The site on this prophage protein posed the problem of gripping a surface made largely of β-strands and loops, where backbone amides and small polar side chains lie among a few nonpolar groups. A binder must replace the water it strips from the polar atoms while fitting closely against the rest. The binder here was a nanobody, numbered sequentially along its chain, as was the target. All structures and effects on binding were computed, and none was checked by experiment.

Target sequence: MYVKGKTVVNQLNFLASEKVTSFTQTVDNTNYNVQTDDLGHKIIPAGTIYPTNDAKAIGVTYNEVDVTNGKQPVAVIQEGWVLGQRLPVAPSADAIKAMTAIHFKDIDALTAAQDGQV

Starting nanobody: QVQLVESGGGLVQAGGSLRLSCAASGSISGFNIMGWYRQAPGKQRELVAAIGSNGSADYADSVKGRFTISRDNAKNTVYLQMNSLKPGDTAVYYCNLLQFGYYGTSQYWGQGTQVTVSS

Structure prediction before any mutation:
Amino acid sequence: MYVKGKTVVNQLNFLASEKVTSFTQTVDNTNYNVQTDDLGHKIIPAGTIYPTNDAKAIGVTYNEVDVTNGKQPVAVIQEGWVLGQRLPVAPSADAIKAMTAIHFKDIDALTAAQDGQV
Amino acid sequence: QVQLVESGGGLVQAGGSLRLSCAASGSISGFNIMGWYRQAPGKQRELVAAIGSNGSADYADSVKGRFTISRDNAKNTVYLQMNSLKPGDTAVYYCNLLQFGYYGTSQYWGQGTQVTVSS
Repeated sequence: MYVKGKTVVNQLNFLASEKVTSFTQTVDNTNYNVQTDDLGHKIIPAGTIYPTNDAKAIGVTYNEVDVTNGKQPVAVIQEGWVLGQRLPVAPSADAIKAMTAIHFKDIDALTAAQDGQV
Repeated sequence: QVQLVESGGGLVQAGGSLRLSCAASGSISGFNIMGWYRQAPGKQRELVAAIGSNGSADYADSVKGRFTISRDNAKNTVYLQMNSLKPGDTAVYYCNLLQFGYYGTSQYWGQGTQVTVSS
């Protein structure tokens, strides 16, 4: 079935469970994790630690966002089960501690990777 | 599938008010974000306001204090109350829906409604 005006983005691979609680936030091209694609678009990947990857973290972005033209809405997952090694940027120890309702199913592997262990 | 139909645009004098509505039809479930964007001739489309299905909202700095976004989840309808309108608010206003699901995120756009603010 064709849906005019619909854009479908990538299936999420970092969720360990479909059960998440999300809130609306905004993000723009000043975000720390902005990527520039081959067409010059400024993209914030899904799975970005929001708003920053430190003790201020409140959650993980649900959707990819094109911020080339400025501020955009984004869903931020504040409660749910996550595979941290699948995030575009690995969560810092401070971010993990701050996001008390985000449960990293791969926490042992995630912690070992941060310390340089395999 | 989802279709979005905007209404409430028109001509208004500076200092006046308008209320935009956007009705979403089709199957809408789970967390979603509805919002309003605008585009003036020769300019890029910009976010005006967005509101999540849980009621959390945010605004562009240029409209804070003058515009209010709200939604009626039972009717799948989002509203934009625009007060203290200025000629710079003249644009086509577009409704937007982001729907978050297991298979990814879907985005839908309305066809737009013209708002013209005369000085």

In the starting model, CDR1 and CDR2 lay against the target's S22–T26 strand and K71–A75 stretch, with framework residues also reaching the latter. CDR3 ran along the target's K6–V9 and touched its E18, Y62 and N63. Each variant carried one substitution and was compared with the working design, the best found up to that point.

The first substitution, G104R, replaced a CDR3 glycine that only grazed the target's V9, N10 and Q11. The variant ranked higher and became the working design. The arginine packed against target T7, and the backbone of binder residues 101–104 formed hydrogen bonds with target N10. Replacing a flexible glycine may have settled the loop against this strand.

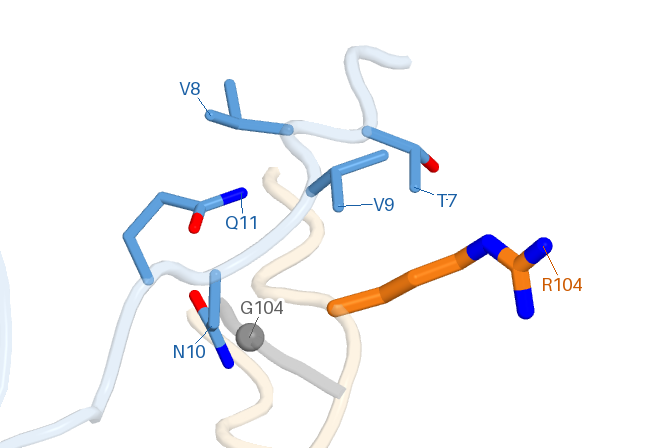
G104R beside target T7–Q11, with the old side chain gray, the new one orange and target residues blue. Here and below, any dashes link polar atoms that lie close in one sampled model; the text goes by what most predictions agree on, which may be fewer bonds.

In CDR2, G52R altered a glycine whose backbone hydrogen-bonded to target T24. Predicted affinity fell sharply. No reliable binding mode emerged, suggesting that the loop passed too close to the strand to admit a long side chain.

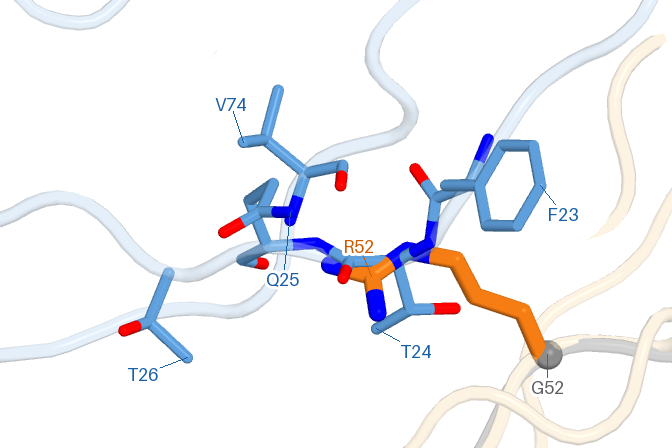
G52R, laid onto the earlier design's pose, with target F23–T26 and V74.

A50V enlarged a CDR2 alanine resting on target P73. The ranking was essentially unchanged, and alanine stayed. Valine reached target T24 as well as P73, and binder L98 met P73, but binder I33 lost target V74. The gains and the loss may have cancelled.

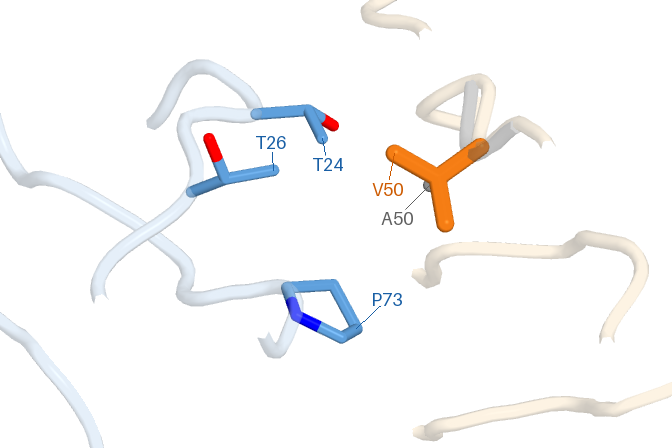
A50V with target T24, T26 and P73.

S56A removed the hydroxyl from a CDR2 serine that lay against target F23 and hydrogen-bonded to the backbone and side chain of T24. This variant ranked worse. Alanine scarcely reached T24, and binder residues 101–103 lost their bonds to target N10. The hydroxyl had probably helped satisfy the strand's polar groups.

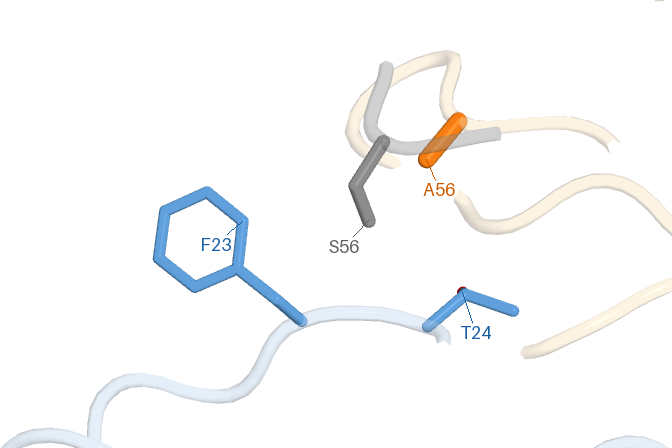
S56A next to target F23 and T24.

Nearby, N54D put a charge on a CDR2 asparagine that bonded to the backbone of target S22 and touched F23. The substitution was predicted to boost binding and was carried forward. Aspartate kept F23 and bonded to both the backbone and side chain of T24, while binder G52 and S56 each gave up a bond to that threonine. Elsewhere, binder D58 formed a salt bridge with target K71. A carboxylate is a strong hydrogen-bond acceptor, which plausibly suited the amide and hydroxyl of T24.

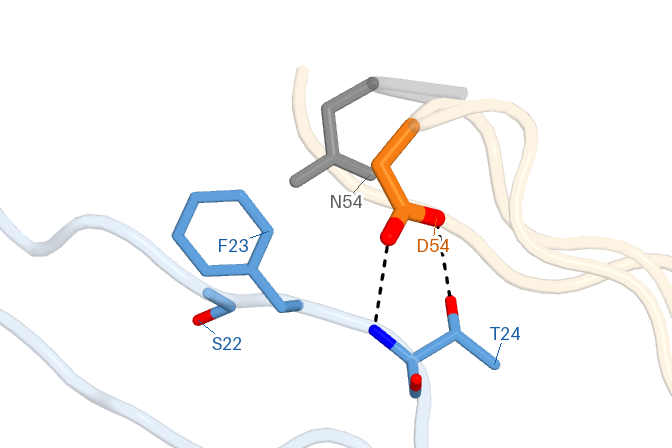
N54D against target S22, F23 and T24.

I33V shortened a CDR1 isoleucine that packed against the target's T24, P73, V74 and A75. The variant ranked far lower. Valine retained T24 and P73 but lost V74 and A75, and binder T105 lost a backbone bond to target N10. One missing methyl group apparently left this largely nonpolar patch underfilled.

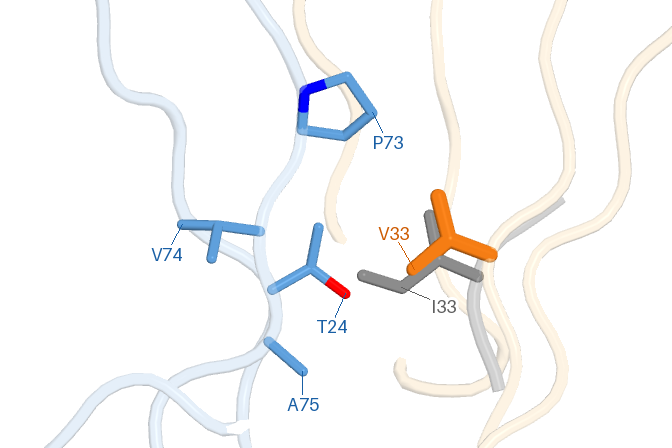
I33V among target T24, P73, V74 and A75.

I33Y placed an aromatic ring at the same position, where isoleucine spanned target T24 and P73–A75. Predicted affinity again fell steeply. The complex could not be modeled with confidence, and the likeliest reading was that tyrosine exceeded the available space.

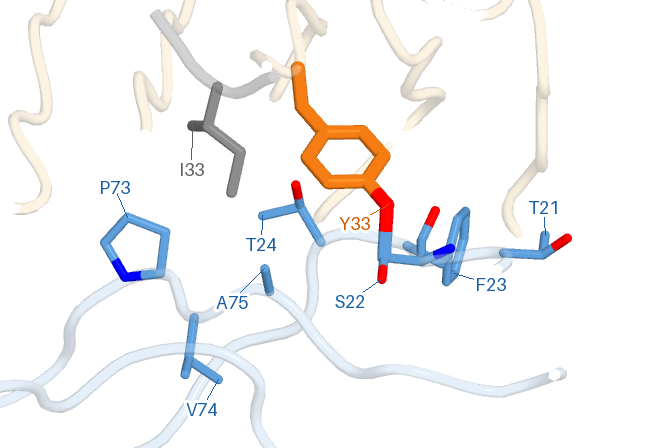
I33Y with target T21–T24 and P73–A75.

D54W exchanged the aspartate that bonded to target T24 and touched F23 for tryptophan. It was predicted to diminish binding greatly. Tryptophan touched F23 and bonded to the backbone of S22, but the T24 bonds vanished, the nanobody shifted, and CDR3 lost contacts with target N10, L12 and S17. A bulky ring seemed a poor substitute for a compact acceptor.

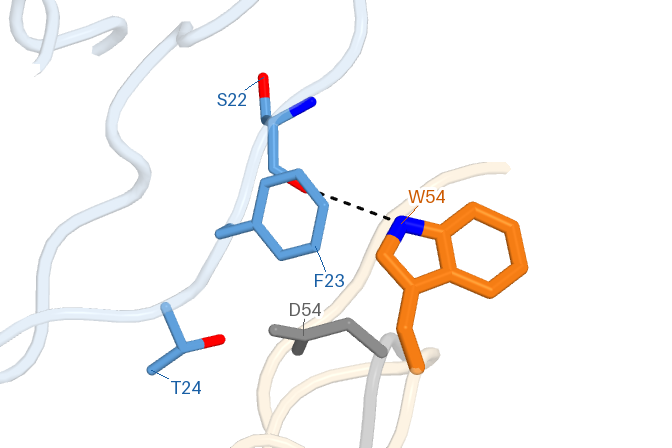
D54W alongside target S22, F23 and T24.

G52W returned to the CDR2 glycine, which by now only brushed target T24. This variant ranked far worse. As with arginine, no trustworthy pose was found. Glycine's value probably lay in taking up so little room, since a residue with few contacts may still have no space to grow.

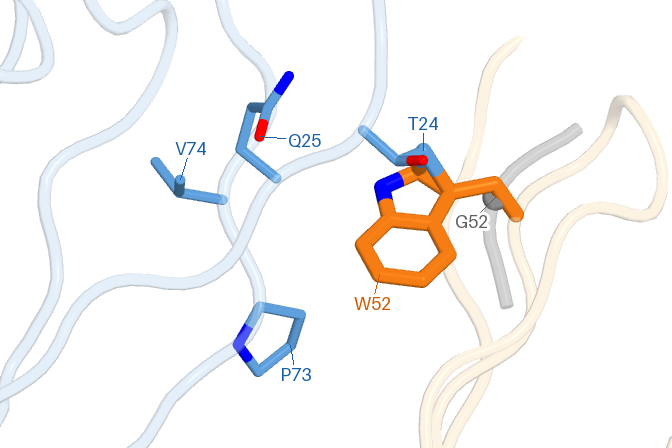
G52W with target T24, Q25, P73 and V74.

In CDR3, T105P replaced a threonine that paired backbone to backbone with target N10 and packed against N63. Predicted affinity fell. Proline made only glancing contact with either, and binder Y102 lost target L15. Proline lacks an amide hydrogen and restricts the backbone, either of which could have spoiled the pairing.

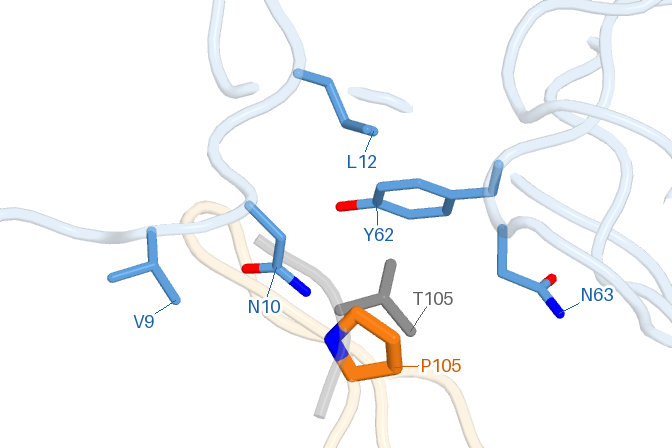
T105P near target V9, N10, L12, Y62 and N63.

I33L moved a branch point in the side chain that covered target T24 and P73–A75, without changing its size. The variant ranked lower. Leucine held T24 and V74 but missed P73 and A75, and a new salt bridge from binder D61 to target K71 did not make up the difference. Taken with valine and tyrosine, this suggested that the patch selected for shape as well as volume.

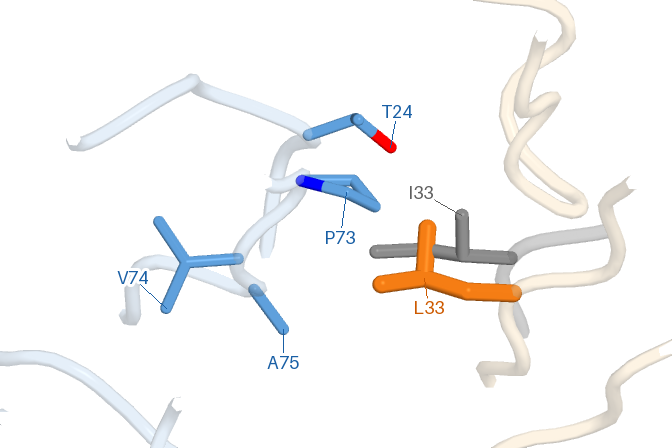
I33L facing target T24, P73, V74 and A75.

F31I substituted a branched aliphatic group for the CDR1 phenylalanine lying on target S22, F23, T24 and A75. It was predicted to diminish binding. Isoleucine merely skimmed the surface, and CDR3 lost backbone bonds to target N10 and L12. The flat ring presumably spanned a breadth that isoleucine could not.

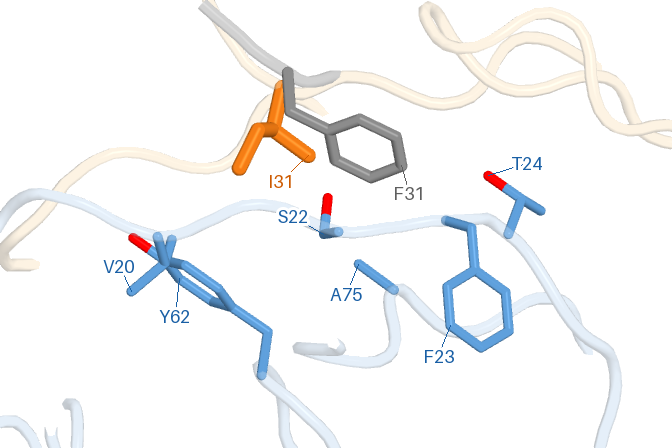
F31I with target V20, S22–T24, Y62 and A75.

Q107W changed a CDR3 glutamine whose backbone paired with that of target T7. The result ranked worse. Tryptophan made only faint contact with target K6, the T7 pairing disappeared, and so did the backbone bonds of binder Y103 and T105 to target L12 and N10. The large ring may have pulled the loop out of alignment.

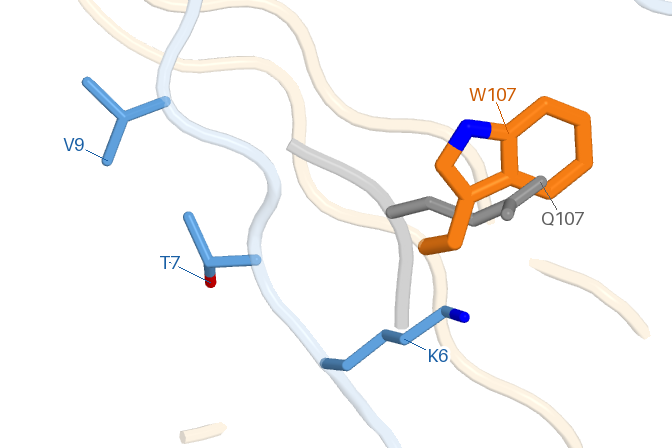
Q107W beside target K6, T7 and V9.

Y59S trimmed a CDR2 tyrosine that hydrogen-bonded to target K71 through its own backbone. Predicted affinity held about level, and tyrosine was retained. Serine made the same bond, so the ring appeared to contribute little to the interface.

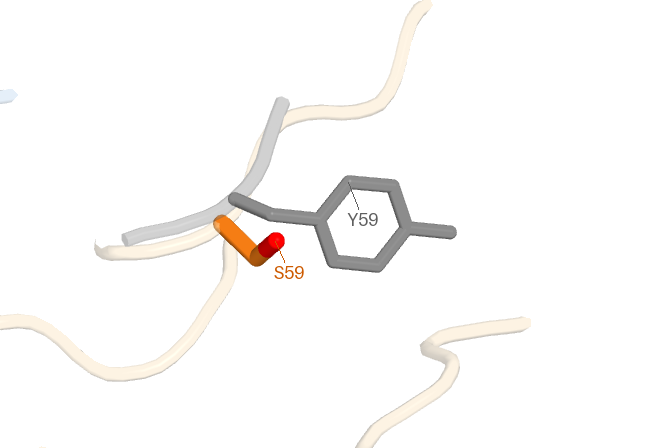
Y59S, with no target residue close enough to be drawn.

F31W enlarged the CDR1 ring that covered target S22–T24 and A75. The variant ranked lower. Tryptophan touched the same residues, so the contacts did not explain the drop. With isoleucine also disfavored, phenylalanine may simply have been the closest fit.

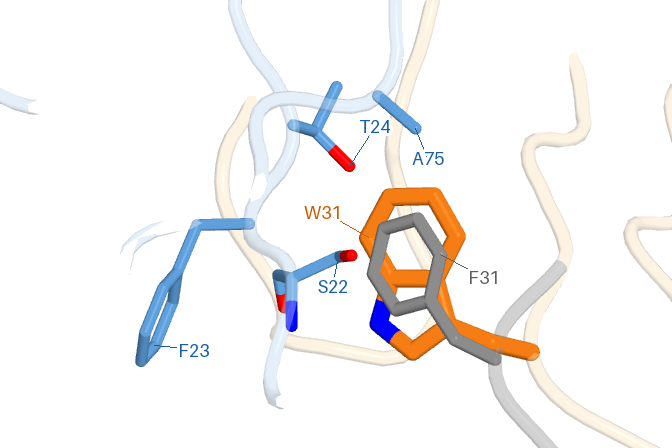
F31W over target S22, F23, T24 and A75.

D54F put a purely nonpolar ring in place of the aspartate that engaged target F23 and T24. Predicted affinity fell a long way. Phenylalanine kept F23 but could not bond to T24, and binder F31 also lost touch with that threonine. Asparagine, tryptophan and phenylalanine had all touched F23, so bonding to T24 was probably what set aspartate apart.

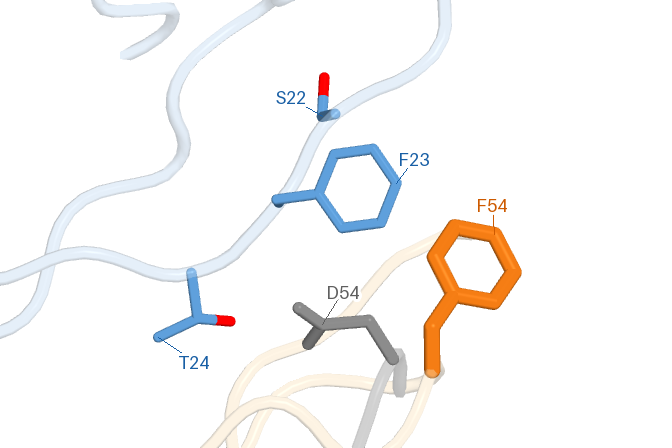
D54F next to target S22, F23 and T24.

S106Y enlarged a CDR3 serine that sat loosely beside the target's K6–V9. The variant ranked far higher and became the working design. Tyrosine packed against target K6 and V8. Binder R104 gained a hydrogen bond to target Q11, binder Q107 settled on target V9, and binder D61 formed a salt bridge with target K71. The ring probably covered nonpolar surface that serine had left exposed, on the valine and the lysine's hydrocarbon stem.

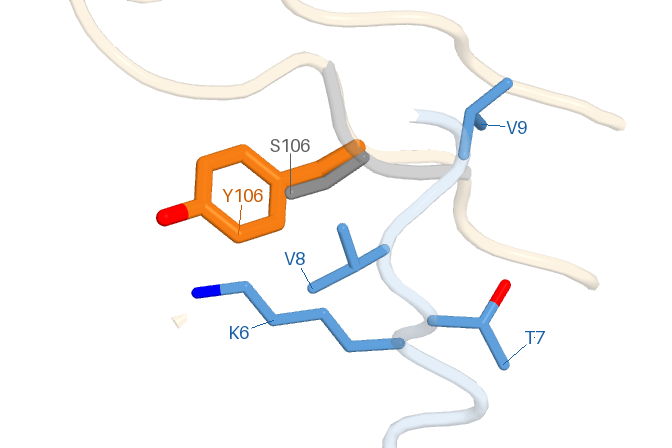
S106Y along target K6, T7, V8 and V9.

F100I replaced the CDR3 phenylalanine resting on target Y62, N63 and A75. This was predicted to diminish binding. Isoleucine touched the same residues, but the loop's backbone bonds rearranged, binder I33 lost target A75, and the salt bridge between binder D61 and target K71 broke. The ring may have helped hold its neighbors in position.

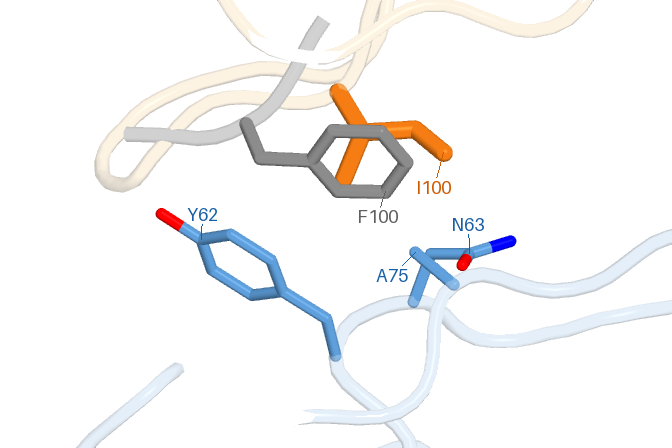
F100I against target Y62, N63 and A75.

D58H changed a CDR2 aspartate that hydrogen-bonded to target T26 and paired with the charge of K71. The variant ranked worse. Histidine packed along target T24–T26 and bonded to the backbone of T24, but made neither of the original interactions. Added packing apparently could not repay their loss.

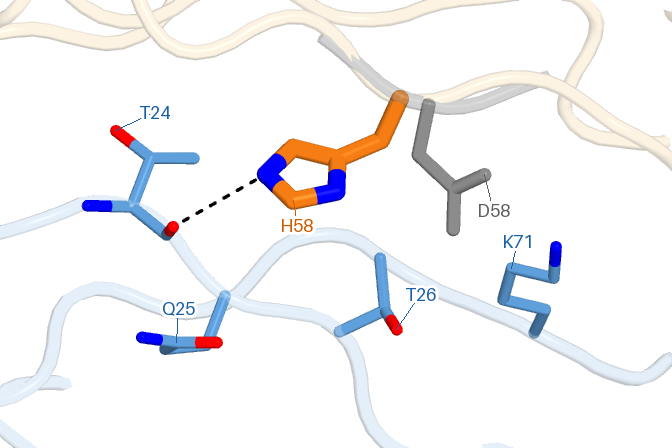
D58H with target T24, Q25, T26 and K71.

The best design overall combined G104R, N54D and S106Y. It ranked far higher than the starting nanobody, and its interface was predicted with confidence.

Final nanobody: QVQLVESGGGLVQAGGSLRLSCAASGSISGFNIMGWYRQAPGKQRELVAAIGSDGSADYADSVKGRFTISRDNAKNTVYLQMNSLKPGDTAVYYCNLLQFGYYRTYQYWGQGTQVTVSS

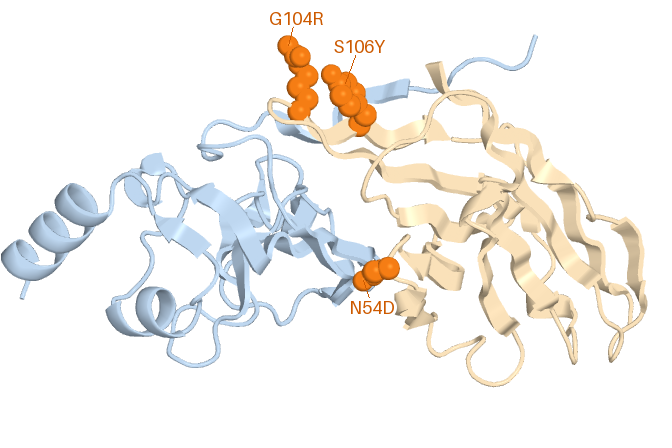
The whole final complex, with the target pale blue, the binder pale orange and side chains that differ from the start as orange spheres.

The predictions favored a binder that paired its CDR3 backbone with the target's T7–L12 stretch, with arginine over glycine at binder position 104 and a tyrosine at 106 covering target K6 and V8. Around target A75, they preferred closely fitted nonpolar side chains: phenylalanine at binder positions 31 and 100, and isoleucine at 33. The target's T24–T26 strand called for small polar partners, namely aspartate at binder 54, aspartate at 58, which also paired with target K71, and serine at 56, although that was tested only before N54D. Binder positions 50 and 59 tolerated the changes tried. The models argued against bulky residues in place of binder G52, aromatic rings at 54, proline at 105, tryptophan at 107, and changes of size or branching at 31, 33 and 100.